The target is thioredoxin from Roseiconus lacunae: MKEIGESDFQSVVLDSEGVVLVDFWATWCGPCQRQGPVIDELSTEMGKQFVFAKVDIDQHPNLAYEYGIEALPTLMVFKGGKAVEQLVGMHDADQLRKSLESAAAE

The starting nanobody, numbered sequentially along its chain: QVQLVESGGGLVQAGGSLRLSCGASGTTSIFDYMGWYRQASGKQRELVASILIDGGTNYADSVKGRFTISRDNAKNTVYLQMNSLKPEDTAVYYCKAARDLEDPATFYWGQGTQVTVSS

Backbone model:
Amino acid sequence: MKEIGESDFQSVVLDSEGVVLVDFWATWCGPCQRQGPVIDELSTEMGKQFVFAKVDIDQHPNLAYEYGIEALPTLMVFKGGKAVEQLVGMHDADQLRKSLESAAAE
Amino acid sequence: QVQLVESGGGLVQAGGSLRLSCGASGTTSIFDYMGWYRQASGKQRELVASILIDGGTNYADSVKGRFTISRDNAKNTVYLQMNSLKPEDTAVYYCKAARDLEDPATFYWGQGTQVTVSS
Repeated sequence: MKEIGESDFQSVVLDSEGVVLVDFWATWCGPCQRQGPVIDELSTEMGKQFVFAKVDIDQHPNLAYEYGIEALPTLMVFKGGKAVEQLVGMHDADQLRKSLESAAAE
Repeated sequence: QVQLVESGGGLVQAGGSLRLSCGASGTTSIFDYMGWYRQASGKQRELVASILIDGGTNYADSVKGRFTISRDNAKNTVYLQMNSLKPEDTAVYYCKAARDLEDPATFYWGQGTQVTVSS
């Protein structure tokens, strides 16, 4: 899972024509530490179809503010550079797979 | 509703000291994480110092040895003692607090307090 920030969010997420999952997280966030491995596994399984990235909100607070991130983890699904789904809290692999496939079909 | 209020900012000459305070209202729960961040004009907000409920601390390299973070859990308050201040420490200082043992983990920002260090 690629670590991104303000310098590459545009190119990795907003300029992508496909589906991107962004994990907004922080080092102090206990649930985030459990969510990360789930997404890493998905990125191994589905990385040819979808882009997987994470943003450390303490290192990039302006991004967190811009997207209204008020709780962690928050997973955002982008398609064609537009946010199409926001998932607050931990989500398992089946939930994330469904959200990614749904975004791809739209 | 949880609110964080910073105080103690102001204008100070280089080499001087300030003590920032941040009190939490609207909750009786103790935060697992508390920290100070700063944003200088035209720059991104950066972590200055953080402190965990168990007392563990972390500091930016640029402030190590000059700044000290502490907390008073009975008052639900975090402090930043800033010594040997330099003009490059000029910024708006923001308080942050979080509950990291919950899912989802919640966090809050204060509105900020200005610190200006004159040469």

Every structure and binding change here comes from a model that evaluates predicted interfaces, not from measurement.

What happens with Pro104Gly, which removes a ring in the nanobody's CDR3 loop that rests on the target's Ala71 and Val88? Predicted binding is about level with the starting design, which remains the reference for comparison. Glycine only grazes the target's Pro31, Leu72 and Pro73, and other contacts shift in both directions. The proline ring seems dispensable.

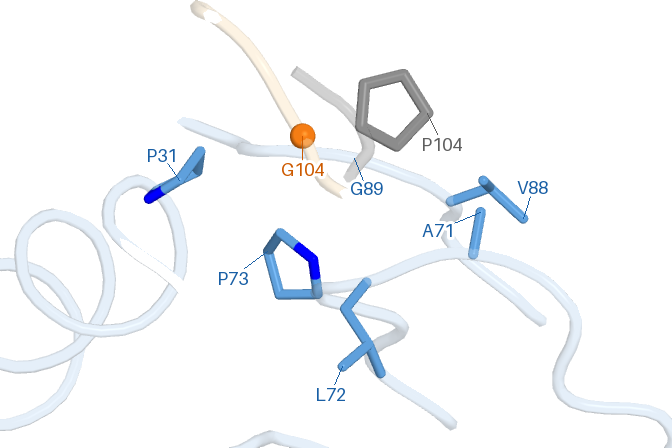
Pro104Gly near target Ala71, Leu72 and Val88, with the old side chain in gray, the new in orange and target residues in blue. Here and below, any dashes link polar atoms that lie close in one sampled model; only those that persist from model to model count as bonds in the text.

How does Tyr33Gly fare, given that this CDR1 tyrosine lies against the target's Trp28? The variant is predicted to bind far more weakly and is set aside. The model cannot place it reliably, which suggests that the tyrosine's broad ring is an important partner for the tryptophan.

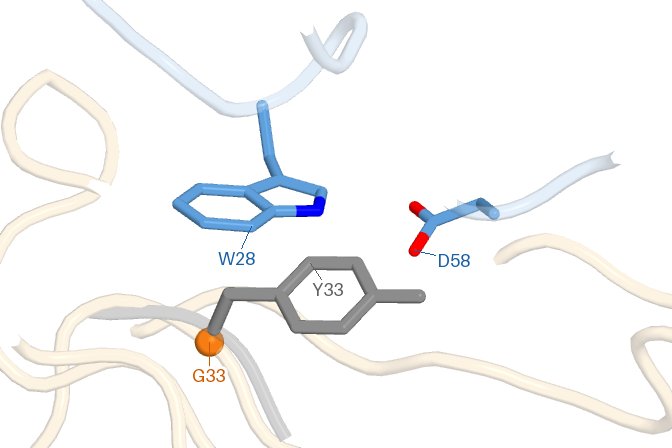
Tyr33Gly, laid onto the reference pose, with target Trp28 and Asp58.

Phe107 in CDR3 contacts a largely nonpolar target patch of Trp28, Ile57, Ile69, Glu70, Ala71 and Leu72, so what does Phe107Pro do? Predicted affinity falls, and the reference stands. No dependable binding arrangement emerges. Proline probably reaches too little of the patch, and it also constrains the backbone and lacks an amide hydrogen to donate.

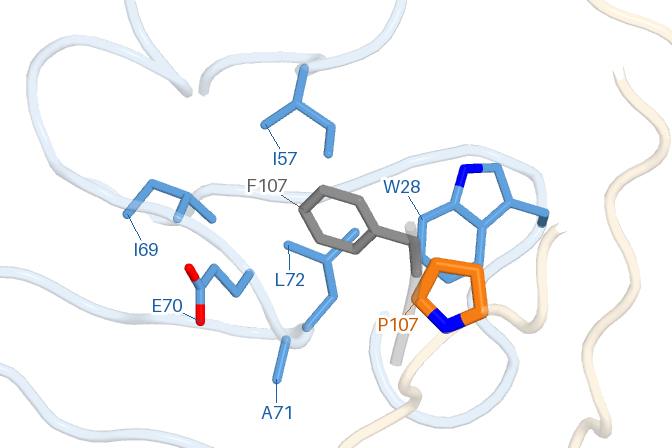
Phe107Pro with target Trp28, Ile57 and Ile69 through Leu72.

What if Tyr33Val and Phe107Val together replace these two rings, both of which touch the target's Trp28? This step scores far below the reference and is dropped. Again the pose is uncertain. Valine is nonpolar but may be too short for these sites, though the loss cannot be divided between the substitutions.

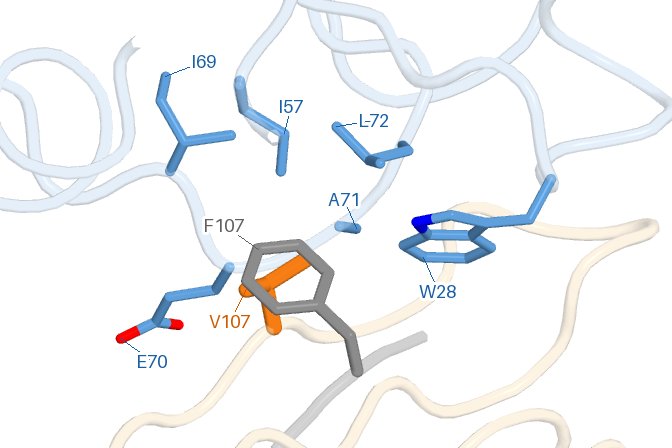
Phe107Val with target Trp28, Ile57 and Ile69 through Leu72.

Where does Pro104Leu lead, with leucine replacing the ring beside the target's Ala71 and Val88? Predicted binding is stronger, and this becomes the reference. Leucine brushes the target's Pro31, Ala71, Leu72, Pro73 and Gly89, while the nanobody's Asp100 moves off Trp28 toward Pro31. Since glycine brought no gain, the benefit probably comes from leucine's nonpolar reach, light as its contacts are.

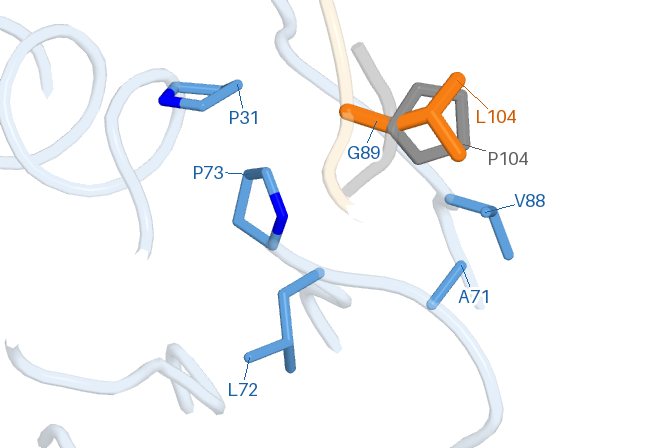
Pro104Leu with target Pro31, Ala71, Leu72, Pro73, Val88 and Gly89.

What is the effect of Glu102Val, at a CDR3 residue that makes a backbone hydrogen bond to the target's Arg34? Predicted affinity is essentially unchanged, so glutamate stays. Valine keeps the same bond. Because the nanobody supplies its main chain here, the side chain's charge appears to matter little.

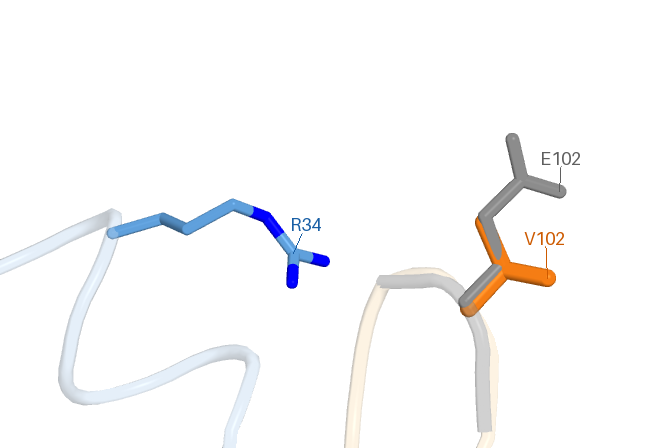
Glu102Val beside target Arg34.

Asp100 touches the target's Cys29 and Pro31 and hydrogen-bonds to the Gly30 backbone, while Thr106 skims Glu70, so how do the CDR3 substitutions Asp100Ile and Thr106Val fare? The pair is predicted to bind more tightly, and both are carried forward. Ile100 settles against the target's Trp28 and Pro31, and Val106 lightly meets Glu70 and Ala71. The nanobody's Phe107 leaves Trp28 but gains a backbone hydrogen bond with Glu70. Covering nonpolar rings may be worth more than the aspartate's bond, although this step isolates neither substitution.

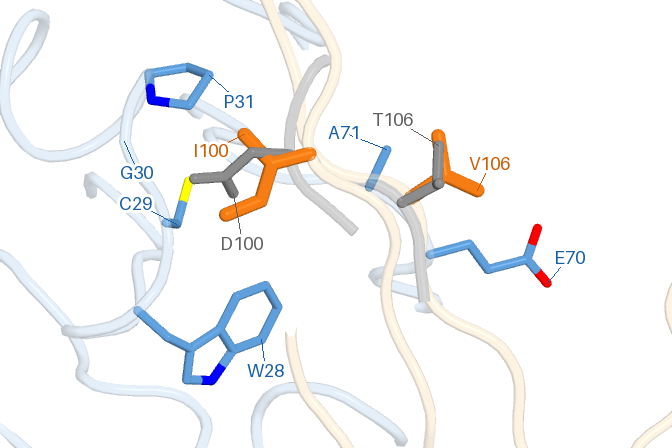
Asp100Ile and Thr106Val with target Trp28, Gly30, Pro31, Glu70 and Ala71.

What follows from Phe107Leu, now that the phenylalanine contacts the target's Ile57 and Ile69 through Leu72 and bonds to the Glu70 backbone? Predicted affinity rises, giving a new reference. Leucine retains that bond and the contacts with Ile69, Glu70 and Leu72, gives up Ile57 and Ala71, and reaches Trp28. The nanobody's Tyr37 also meets the target's Pro61. A flexible, medium-sized side chain may fit this patch more comfortably than a flat ring.

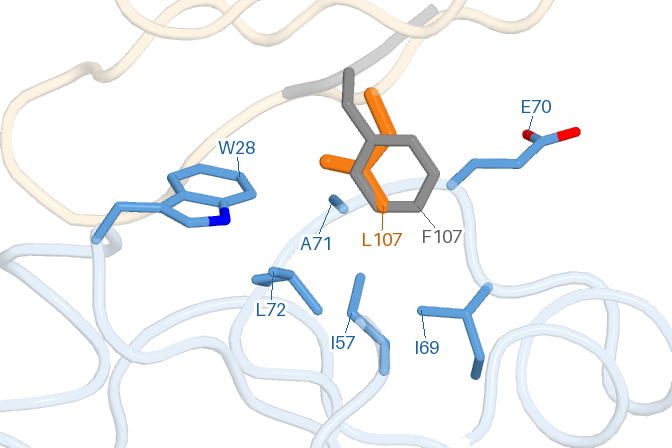
Phe107Leu with target Trp28, Ile57 and Ile69 through Leu72.

How do Glu102Ile and Leu107Trp compare, changing the residue bonded to the target's Arg34 and the one on the Trp28 and Leu72 patch? Predicted binding is weaker, and neither is kept. Ile102 preserves its bond. Trp107 spreads to the target's Ile57 and Ala71 but loses the backbone bond with Glu70, and the nanobody's Tyr37 and Arg45 lose their links to Pro61 and Asn62, respectively. As position 102 tolerated valine, the bulky tryptophan is the likelier cause.

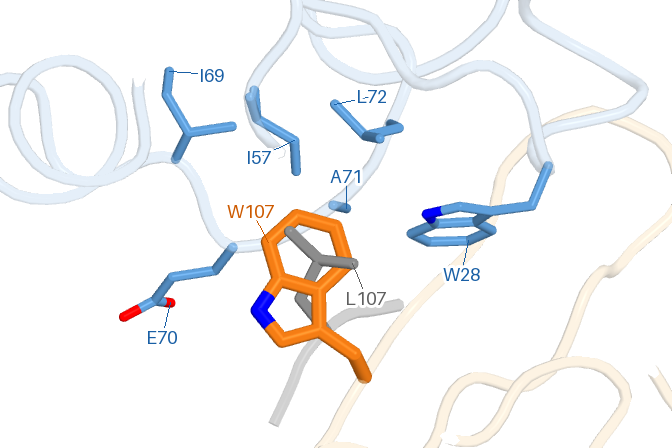
Leu107Trp with target Trp28, Ile57 and Ile69 through Leu72.

What comes of combining Tyr33Asp, Ile100Trp, Leu101Ile and Glu102Gln, where Tyr33 and Ile100 touch the target's Trp28, Ile100 and Leu101 are at Pro31, and Glu102 bonds to Arg34? Predicted affinity falls sharply, and the set is discarded. Asp33 and Trp100 still meet Trp28, but Trp100 trades Pro31 for Cys29, Ile101 has no lasting contact, and Gln102 loses the Arg34 bond. The nanobody's Asp103 gains a salt bridge with Arg34 but loses its backbone bond to Met90. A small charged residue plausibly covers Trp28 poorly, though any of these substitutions could contribute.

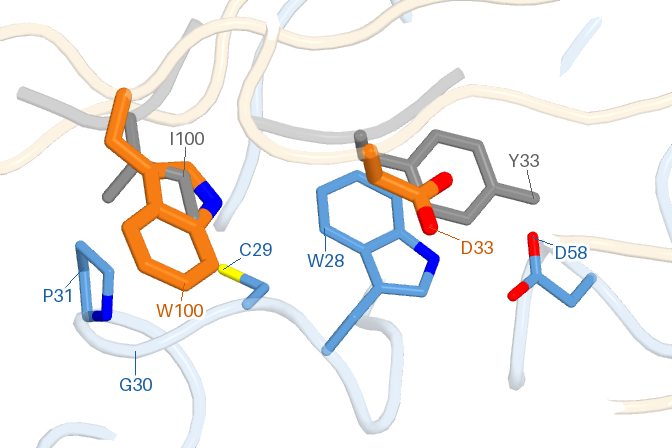
Ile100Trp and Tyr33Asp with target Trp28, Cys29, Pro31 and Asp58.

Gly56 in CDR2 has no regular target partner, Ile100 touches Trp28 and Pro31, Glu102 bonds to Arg34, and Leu104 skims Ala71 and its surroundings, so what do Gly56Ser, Ile100Phe, Glu102Ile and Leu104Gly do together? They score far below the reference and are not adopted. Ser56 stays clear of the target and Ile102 keeps its bond. Phe100 loses Pro31, and Gly104 no longer reaches Ala71, Val88 or Gly89. Undoing the earlier leucine gain probably accounts for part of the drop, and the ring at 100 may add to it.

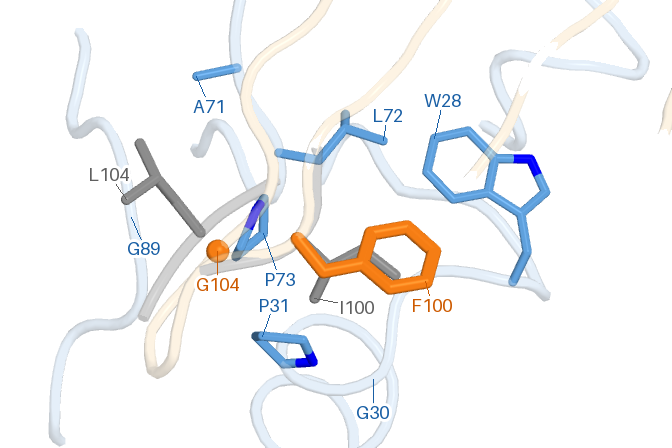
Leu104Gly and Ile100Phe with target Trp28, Pro31, Ala71, Leu72 and Gly89.

What about Asn58Tyr, at a CDR2 position with no consistent target contact? The variant scores level with the reference, which is retained. Tyrosine finds no partner either. New contacts appear elsewhere, including the nanobody's Leu47 with the target's Asp58 and a salt bridge from its Asp103 to Arg34, but they bring no clear predicted benefit.

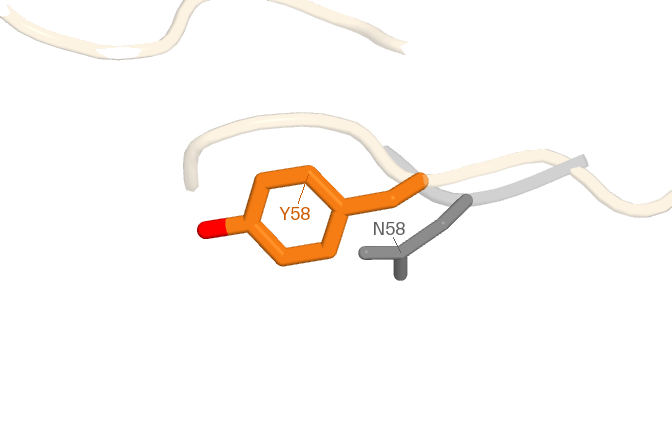
Asn58Tyr, with no target residue close enough to draw.

What does Asp54Gly change, at another CDR2 residue that does not engage the target? Predicted binding holds about steady, and aspartate remains. Glycine is equally uninvolved, so removing this charge seems to matter little.

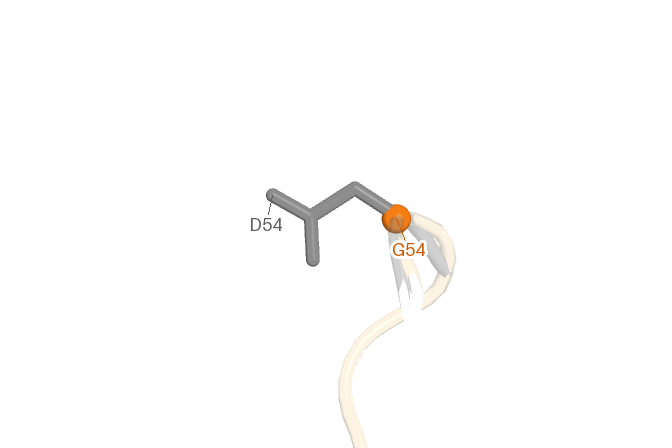
Asp54Gly, with no target residue near enough to show.

How does Val106Ile affect a CDR3 position in light contact with the target's Glu70 and Ala71? There is no appreciable change in predicted affinity, so valine stays. Isoleucine grazes the same residues, and its extra carbon apparently finds nothing more to cover.

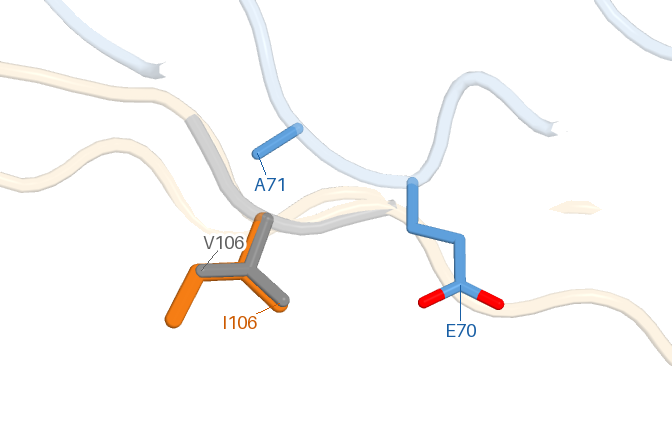
Val106Ile beside target Glu70 and Ala71.

What happens when Ile100Gly removes the side chain lying against the target's Trp28 and Pro31? The variant is predicted to bind more weakly, and isoleucine is kept. Glycine holds neither contact. This single substitution supports the inference that nonpolar cover of these rings contributes to the interface.

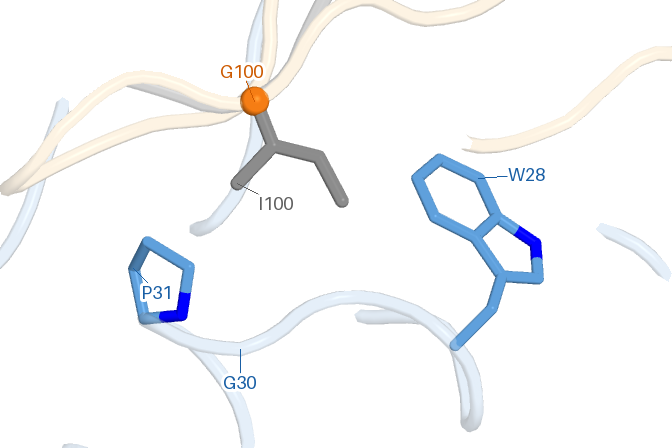
Ile100Gly with target Trp28, Gly30 and Pro31.

Asn58 and CDR3's Arg99 have no stable target contact, Leu101 brushes Pro31, and Glu102 bonds to Arg34, so how do Asn58Tyr, Arg99Leu, Leu101Phe and Glu102Ile perform together? The combination scores above the reference and replaces it. Tyr58 and Leu99 remain uninvolved, Phe101 still only skims Pro31, and Ile102 keeps the bond. The nanobody's Leu47 meets the target's Asp58, as it did with Asn58Tyr alone, which gave no gain. The contacts therefore do not explain the result, and no single substitution can take the credit.

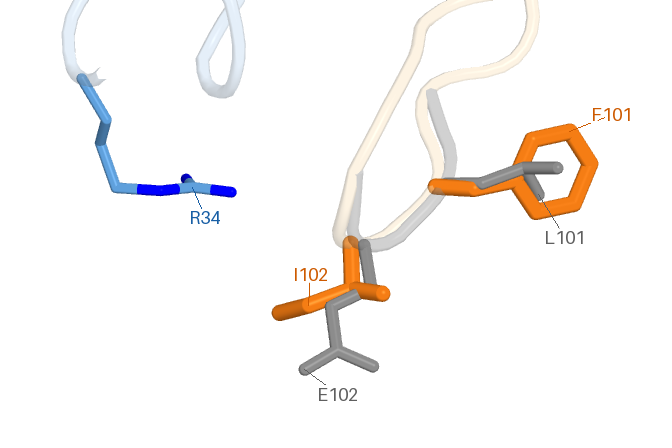
Glu102Ile and Leu101Phe with target Arg34.

The best design overall carries Asn58Tyr, Arg99Leu, Asp100Ile, Leu101Phe, Glu102Ile, Pro104Leu, Thr106Val and Phe107Leu. It has a confidently modelled interface and is predicted to bind far more tightly than the start: QVQLVESGGGLVQAGGSLRLSCGASGTTSIFDYMGWYRQASGKQRELVASILIDGGTYYADSVKGRFTISRDNAKNTVYLQMNSLKPEDTAVYYCKAALIFIDLAVLYWGQGTQVTVSS

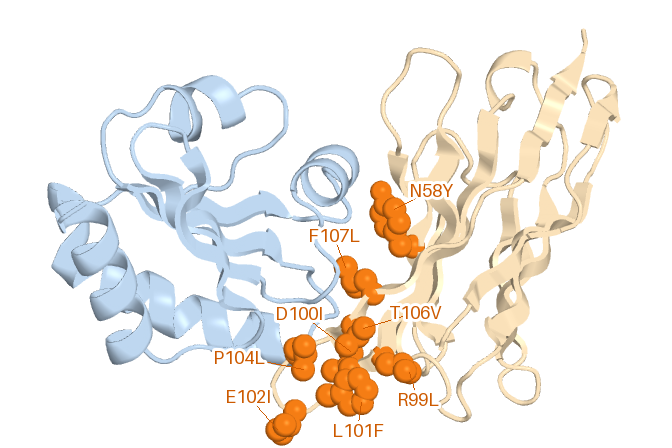
The final complex, with the target in pale blue, the nanobody in pale orange and the substituted side chains as orange spheres.

The predictions favor a binder that surrounds the target's Trp28 with nonpolar surface, supplied here by Tyr33, Leu52, Ala98, Ile100 and Leu107. They favor keeping the aromatic ring at 33, with medium-sized aliphatic side chains in CDR3: isoleucine at 100 to span Trp28 and Pro31, leucine at 104 near Ala71, and leucine at 107 against Ile69 and Leu72.

Polar contacts frame this core. The backbones of nanobody residues 103, 105 and 107 pair with those of the target's Met90, Leu72 and Glu70, and that of 102 bonds to Arg34. The nanobody's Tyr37 and Lys96 hold the target's Asp58 by a hydrogen bond and a salt bridge, though neither was varied. Positions 54, 58, 102 and 106 tolerate the single substitutions tried.

The predictions argue against glycine at 33 or 100 and proline at 107. Less certainly, since these came only in combinations, they also disfavor valine or aspartate at 33, large rings at 100, and valine or tryptophan at 107.